Reading a minibinder's interface with an AHH domain-containing protein

The starting design is a 69-residue helical minibinder, and its target is an AHH domain-containing protein from Pseudomonadales.

Target sequence: MIDPLGLCSSKLNNALGGTTGDHLQAHHVIPEQIWKNHTSFFSAIGLGGDMDKKENGVLMPESEAKAKQMGRMFYHCGSHTKYSEGVDFEVSRISTAYSAGTITDSVARDKIAALQNRNRVLLQAPGVPGITPKRLG

Starting binder sequence: RISFSQLLFMFALVLPGLSYRSFHEKYLPPDVDPDSDEDADATIEAIEKKLSPSDREIFRKLVEQYKKQ

In silico complex, binder last:
Amino acid sequence: MIDPLGLCSSKLNNALGGTTGDHLQAHHVIPEQIWKNHTSFFSAIGLGGDMDKKENGVLMPESEAKAKQMGRMFYHCGSHTKYSEGVDFEVSRISTAYSAGTITDSVARDKIAALQNRNRVLLQAPGVPGITPKRLG
Amino acid sequence: RISFSQLLFMFALVLPGLSYRSFHEKYLPPDVDPDSDEDADATIEAIEKKLSPSDREIFRKLVEQYKKQ
């Protein structure tokens, strides 16, 4: 069962310092579904319980109009299956390397942090002239 | 400032109608290191050759912004 309303987002929103009515929506950088699909991996590398920490979060515009106002490329409204698949691809690469003994838990933690950091930058990307802001799909 | 791997992911997110897996299989060379900018120009050229004219226009705009960082 997927959480279509993002019920954990209020914990994340508080961690990110957001306020109700600011037309921004808290977004898990590694989506809740992906984190939960890899629960044993995250626990094994010492990140169990970290899904709602600020390191896994970003505040995003909630509409095209707000994204335009903020000069942003992306806004978050509804499901984001393609984004989630891309993140799952990267988490799965790290998890597989860890399980195969190719990397240590310390290296796996560093790679997860790097994944979170680069996707936070991507999700906050500035708009591009000639391209209308896109709903995160 | 975005990395080359982020440019590619951003383009995947902008394109309509493809899953991430289909995008990856169709457009990304198998030898590309997503964490390296070293082969970016060659990879950009390879991707451009596979794109429709309208998708290529979008990709070029994203590449232009990436290179101007």
């Amino acid at each position: 069962m997927i959480d279509p309303l993002g019920l954990c987002s209020s914990k994340l929103n508080n961690a990110l310092g957001g306020t109700t009515g600011d037309h921004l929506q808290a977004h898990h950088v590694i989506p809740e579904q992906i984190w939960k699909n890899h629960t044993s991996f995250f626990s094994a590398i010492g990140l169990g319980g970290d899904m709602d920490k600020k390191e896994n979060g970003v505040l995003m515009p909630e509409s095209e109009a707000k994204a335009k106002q903020m000069g942003r490329m992306f806004y978050h409204c509804g499901s984001h299956t393609k984004y989630s698949e891309g993140v799952d691809f990267e988490v799965s690469r790290i998890s597989t390397a860890y399980s195969a003994g190719t990397i240590t838990d310390s290296v796996a933690r560093d790679k997860i942090a790097a994944l979170q950091n680069r996707n936070r930058v991507l999700l906050q990307a500035p708009g591009v002239p000639g391209i209308t802001p896109k709903r995160l799909g | 400032r975005i990395s080359f791997s982020q440019l590619l992911f951003m383009f995947a997110l902008v394109l309509p109608g493809l899953s991430y897996r289909s995008f990856h299989e169709k457009y990304l060379p198998p030898d590309v290191d997503p964490d390296s900018d070293e082969d970016a120009d060659a990879t950009i050229e390879a991707i451009e050759k596979k794109l429709s004219p309208s998708d290529r226009e979008i990709f070029r705009k994203l590449v232009e912004q990436y290179k101007k960082q």

The binder lays its first helix across a largely nonpolar patch that includes the target's Phe74, Tyr83 and Leu122. The end of that helix and the following loop make backbone hydrogen bonds to the target's Lys82. The binder's second helix rests against the target's Phe89, while its fourth meets the target loop running from Val128 to Ile131.

All structures and binding outcomes here come from computation, and none from measurement. Each design is ranked by predicted binding against the reference, meaning the leading design at that point, on which its swaps are made. Swaps always name binder residues.

1. The binder's Leu18, in the loop after the first helix, hydrogen-bonds through its backbone to the target's Lys82. What does L18I, which moves the side chain's branch closer to the backbone, do? Result: The design ranks better, and L18I enters the reference. Ile18 keeps the bond, and the binder's Lys61 gains contact with the target's Gly130. Isoleucine may steady the loop by restricting its backbone, though the nearly unchanged contacts leave the reason open.

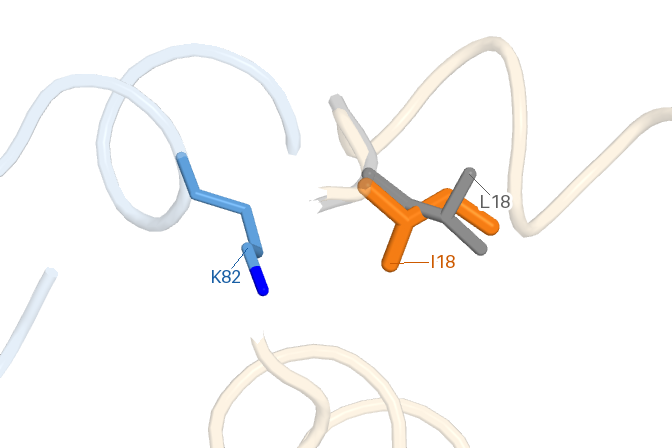
The L18I swap beside the target's Lys82, with the old side chain in gray, the new one in orange and target residues in blue. Throughout, dashed lines are the polar contacts of just the one model drawn; the discussion ignores those that don't recur across predictions.

2. In the binder's second helix, Tyr20 lies against the target's Glu85, Gly86 and Phe89, with a backbone hydrogen bond to Glu85. How does Y20E fare? Result: It ranks far worse. Of those target residues, Glu20 reaches only Gly86, and the binder's Lys61 slips off the target's Gly130. A broad ring probably suits the flat surface that a glycine leaves on a helix. Glutamate covers less of it and brings a negative charge near the target's acidic Glu85 and Glu90.

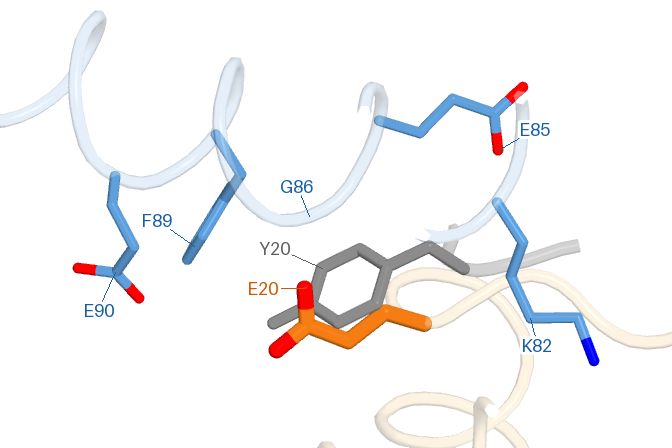
Y20E, shown with the target's Lys82, Glu85, Gly86, Phe89 and Glu90.

3. The binder's loop residue Leu15 makes a backbone hydrogen bond to the target's Lys82. In the binder's fourth helix, Lys61 touches the target's Gly130 and Ile131 and bonds to the Gly130 backbone. What follows from L15F and K61G together? Result: The pair ranks far worse. Phe15 retains its bond, but Gly61 only grazes the target's Val128. The binder's Leu62 also loses the target's Ile131, and its Tyr20 loses the target's Glu85, despite some new contacts nearby. Removing the lysine plausibly loosens the hold on the target loop, but neither swap is tested alone, so the phenylalanine may share the blame.

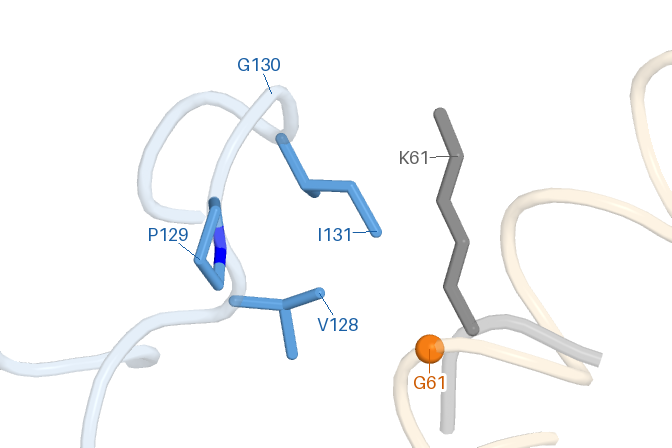
K61G, shown with the target's Val128, Pro129, Gly130 and Ile131.

4. Val14, at the end of the binder's first helix, nestles against the target's Phe74 and Lys134. What happens when V14G removes its side chain? Result: This design ranks far worse, and the prediction cannot place the binder with any certainty. There are therefore no new contacts to interpret. Glycine offers no nonpolar side chain and makes a helix more flexible, and either effect could be responsible.

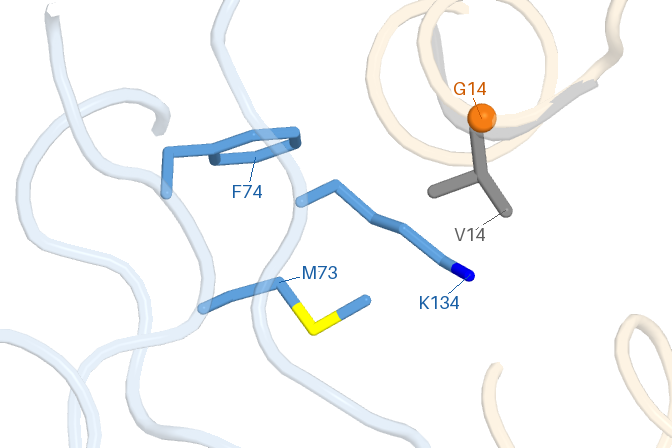
V14G, shown with the target's Met73, Phe74 and Lys134.

5. Met10 extends from the binder's first helix to the target's Phe74 and Leu122. How does the shorter, still nonpolar side chain of M10V compare? Result: The swap ranks far worse. Val10 touches the same target residues, and the only contact lost is between the binder's Lys61 and the target's Gly130, which hardly explains so large a drop. Valine may fill the space less fully, and its branch next to the backbone is less comfortable in a helix.

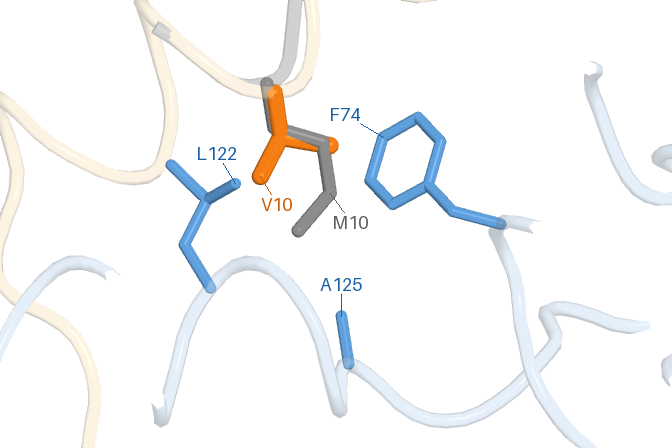
M10V, shown with the target's Phe74, Leu122 and Ala125.

6. Ala12, also in the binder's first helix, meets the target through a backbone hydrogen bond to Lys82. What comes of enlarging it with A12L? Result: The design ranks worse. Leu12 keeps the bond and now leans on the target's Lys82 too, while the binder's Tyr20 loses its backbone bond to the target's Glu85. The added bulk may crowd a lysine that several binder backbone groups engage. An extra contact need not be an improvement.

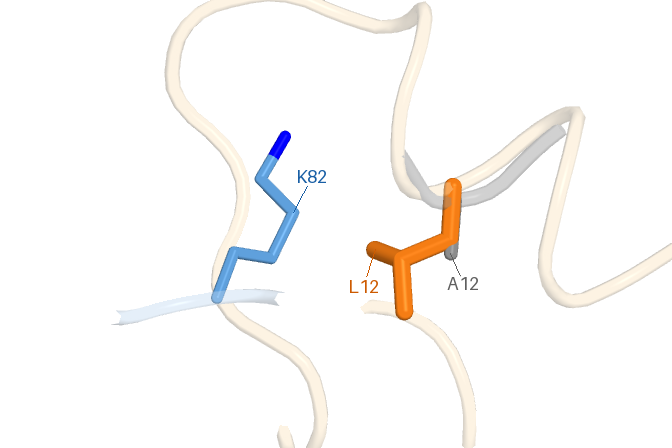
A12L, shown with the target's Lys82.

7. The binder's Leu13 sits in a pocket lined by the target's Phe74, Lys82, Tyr83 and Leu136. How does L13F do among these partly aromatic neighbors? Result: It ranks far worse. Phe13 reaches the same pocket residues, but contacts shift along the helix. The binder's Gln6 lets go of the target's Arg118 and its Phe9 leaves the target's Gly86, while its Ile2, Phe9 and Met10 find new partners. This suggests that the ring is too bulky to fit without displacing the helix.

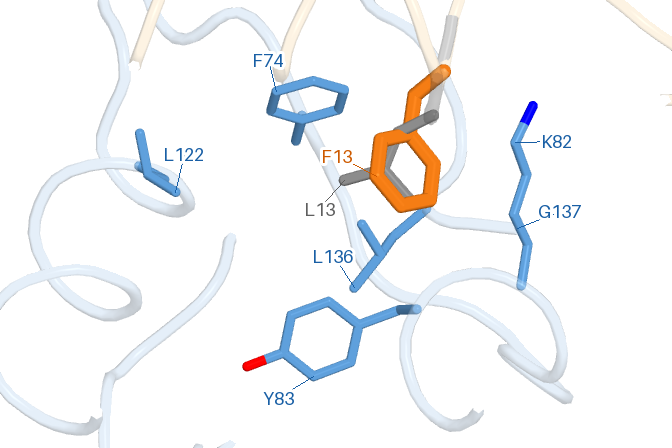
L13F, shown with the target's Phe74, Lys82, Tyr83, Leu122, Leu136 and Gly137.

8. The reference still has Leu13 against the target's Phe74, Lys82, Tyr83 and Leu136. What about L13M, which is similar in volume but unbranched? Result: Methionine ranks worse, a smaller setback than phenylalanine. It keeps the pocket contacts, and the binder's Leu62 picks up the target's Val128, so the contacts do not account for the loss. Taken together, the two swaps suggest that the pocket prefers leucine's compact, branched shape to either a ring or a flexible chain.

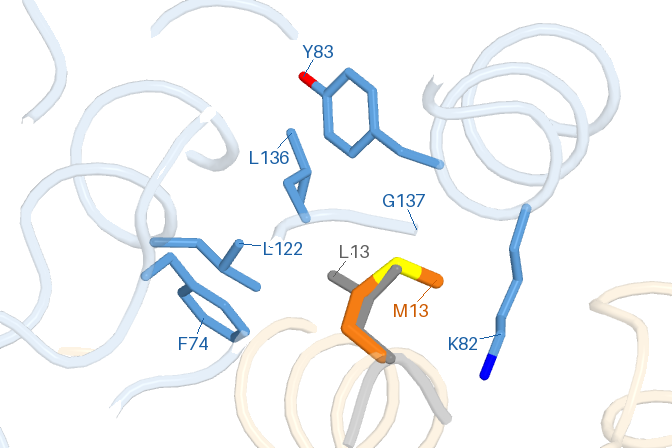
L13M, shown with the target's Phe74, Lys82, Tyr83, Leu122, Leu136 and Gly137.

9. Leu62, in the binder's fourth helix, rests on the target's Ile131. Does L62I change the picture? Result: The design ranks about the same, and the reference keeps leucine. Ile62 still touches the target's Ile131. Elsewhere, the binder's Tyr20 trades the target's Glu85 for a hydrogen bond to Glu90, and the binder's Arg21 and Asp35 meet the target's Phe89 and Arg118, respectively. Position 62 seems less particular about shape than position 13, perhaps because it faces a loop instead of a pocket.

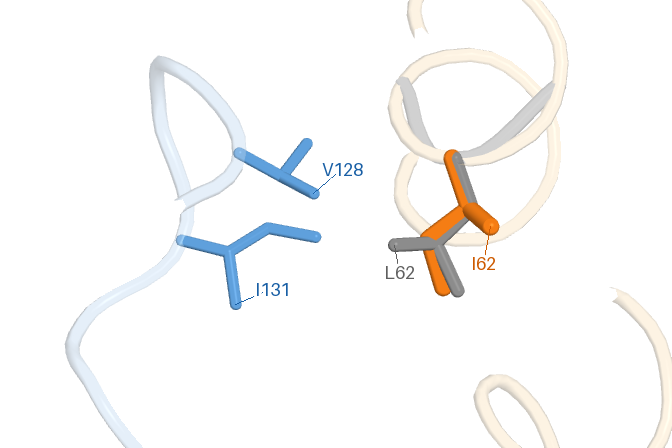
L62I, shown with the target's Val128 and Ile131.

10. Ile2, just ahead of the binder's first helix, only brushes the target's Val121. What is the effect of I2L? Result: The design ranks better and becomes the reference, carrying I2L along with L18I. Leu2 settles against the target's Val121 and Leu122, and the binder's Leu62 gains the target's Val128. Leucine branches farther from the backbone, which probably helps it reach this nonpolar surface. The gain comes even though the binder's Gln6 loses its bond to the target's Arg118 backbone and its Lys61 no longer lies against the target's Gly130.

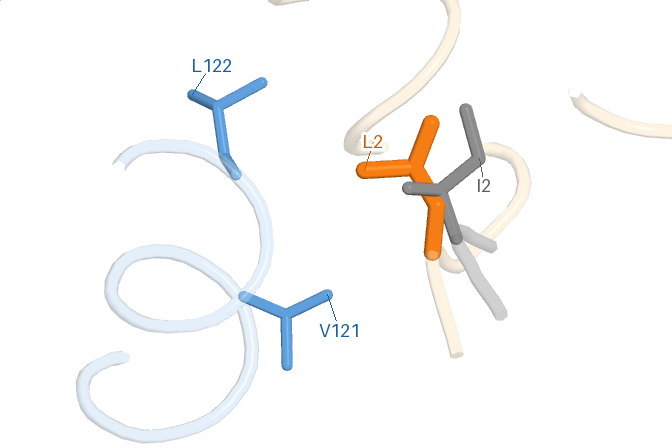
I2L, shown with the target's Val121 and Leu122.

11. The binder's Met10 touches the target's Phe74 and Leu122, whereas its loop residue Ser19 has no consistent partner on the target. How do M10Q and S19T fare together? Result: They rank better, and both join the reference. Gln10 keeps methionine's partners, Thr19 still makes no lasting contact, and the binder's Phe9 gains the target's Val87. Glutamine is long and unbranched near the backbone, like methionine and unlike valine, so reach may matter more here than being wholly nonpolar. Threonine could instead be helping by shaping the loop, and the credit cannot be divided.

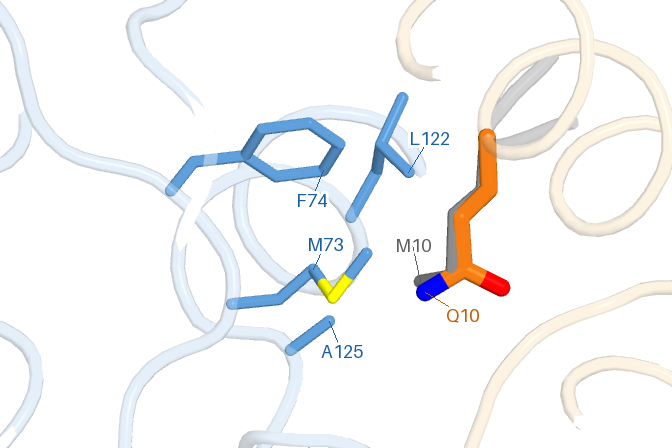
M10Q, shown with the target's Met73, Phe74, Leu122 and Ala125.

12. From the binder's first helix, Phe9 covers the target's Tyr83, Gly86, Val87 and Leu122. What does F9R do, with the target's acidic Glu90 nearby? Result: The design ranks far worse. Arg9 forms a salt bridge with the target's Glu90 and a hydrogen bond to Asn119, but of the ring's partners it keeps only Gly86 and Leu122. The binder's Gln10 also loses the target's Leu122, and its Tyr20 loses the target's Gly86. The new polar bonds probably cannot repay the loss of a snug ring and the cost of pulling a charge out of water.

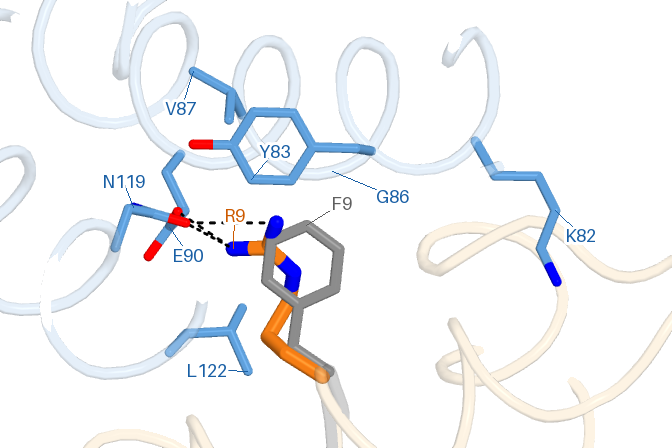
F9R, shown with the target's Lys82, Tyr83, Gly86, Val87, Glu90, Asn119 and Leu122.

13. In the reference, Phe9 still covers that patch, and the binder's loop residue Asp35 forms a salt bridge with the target's Arg118. What if F9R is paired with D35F? Result: This combination also ranks far worse. Arg9 again bonds to the target's Glu90 and Asn119, and now to the Tyr83 backbone. Phe35 lies against the target's Arg93 and Arg118 with no salt bridge, and the binder's Leu2 and Gln10 both lose the target's Leu122. F9R alone causes a large drop, so it could explain this one, and D35F evidently does not rescue it.

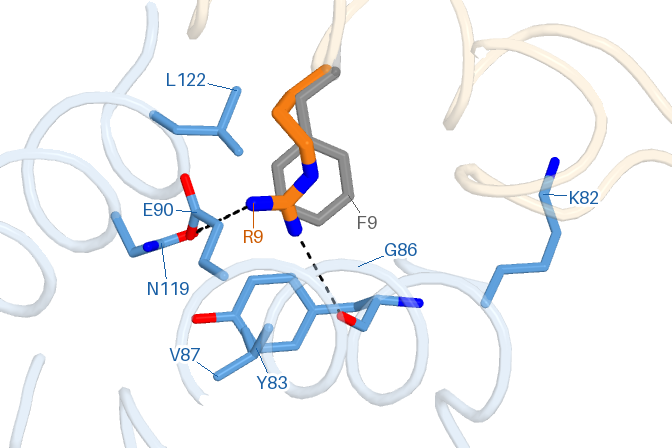
F9R in the design that also carries D35F, shown with the target's Lys82, Tyr83, Gly86, Val87, Glu90, Asn119 and Leu122.

14. Lys26, in the binder's second helix, makes no regular contact with the target, while the binder's Asp35 pairs with the target's Arg118. Where do K26R and D35F together land? Result: They rank worse. Arg26 likewise finds no regular partner, and Phe35 lies by the target's Phe89, Glu90 and Arg93. Among other shifts, the binder's Phe9 loses the target's Val87 and its Tyr20 loses the target's Glu90. The missing salt bridge is a plausible cause, although a contribution from K26R cannot be excluded.

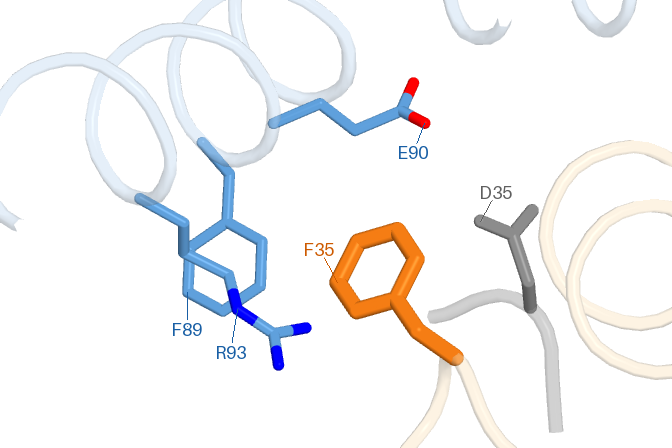
D35F, with the old binder laid onto the new pose, shown with the target's Phe89, Glu90 and Arg93.

15. Lys68, near the end of the binder's fourth helix, has no stable contact with the target. What does trimming it with K68A bring? Result: The ranking is essentially unchanged, and the reference keeps lysine. Ala68 also stays clear of the target, and no other contacts change. This position probably faces solvent, where either residue suits a helix.

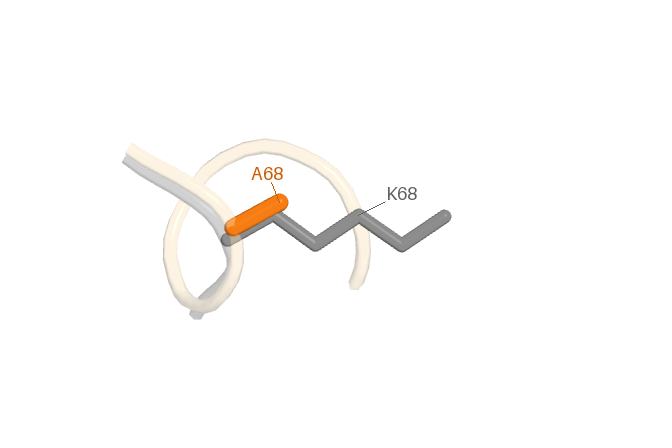
K68A, with no target residue close enough to be drawn.

16. Pro34, in the binder loop that carries Asp35, sits against the target's Arg118. How does P34L turn out? Result: It ranks worse and is set aside. Leu34 leaves the target's Arg118 and only skims Phe89, Glu90 and Arg93. The binder's Tyr20 and Arg21 gain backbone bonds to the target's Glu85, but its His24 loses a bond to the target's Arg93, and its Phe9 and Tyr20 lose the target's Val87 and Glu90, respectively. Proline's rigid ring likely holds this loop in a shape that fits the target.

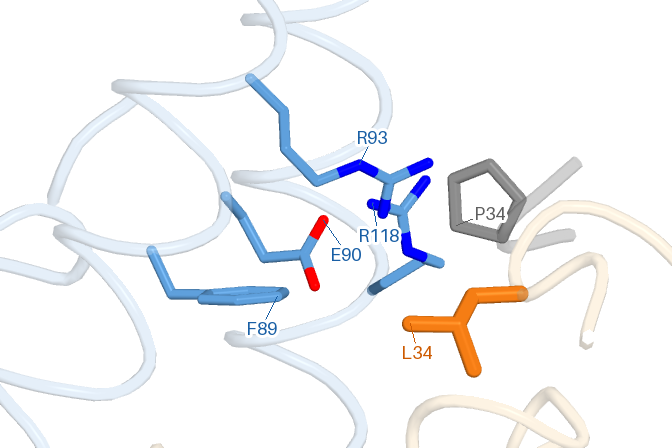
P34L, shown with the target's Phe89, Glu90, Arg93 and Arg118.

The best design overall is design 11, which carries I2L, M10Q, L18I and S19T. It ranks far better than the start in predicted binding, and its interface is modelled with confidence.

Final binder sequence: RLSFSQLLFQFALVLPGITYRSFHEKYLPPDVDPDSDEDADATIEAIEKKLSPSDREIFRKLVEQYKKQ

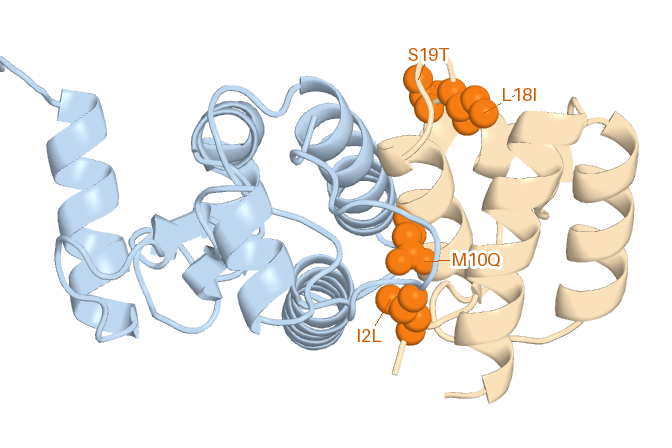
The whole final complex, with the target in pale blue, the binder in pale orange and the side chains that differ from the start as orange spheres.

The predictions favor a binder whose first helix closely fits the target's nonpolar patch. That means an aromatic ring at binder position 9 over the target's Tyr83, Gly86, Val87 and Leu122, leucine at 13 in the pocket beside the target's Phe74, and valine over glycine at 14. Position 10 appears to need a long side chain such as methionine or glutamine, the latter tested only with threonine at 19. Leucine at 2 extends the fit to the target's Val121 and Leu122.

Around that core, the predictions favor small alanine at binder position 12 and isoleucine at 18, with the binder's backbone bonding to the target's Lys82. They also favor tyrosine at 20 against the target's Gly86 and Phe89, and proline at 34 by the target's Arg118. Keeping the binder's Asp35 for its salt bridge and Lys61 for the target's Gly130 and Ile131 looks prudent, though both are changed only in paired swaps. Binder position 62 accepts leucine or isoleucine, and 68 accepts lysine or alanine.

The changes that the predictions disfavor are arginine or glutamate in place of the binder's rings at 9 and 20, extra bulk at 12 or 13, smaller side chains at 10 or 14, and leucine in place of proline at 34. On this target, a close fit appears to matter more than added contacts.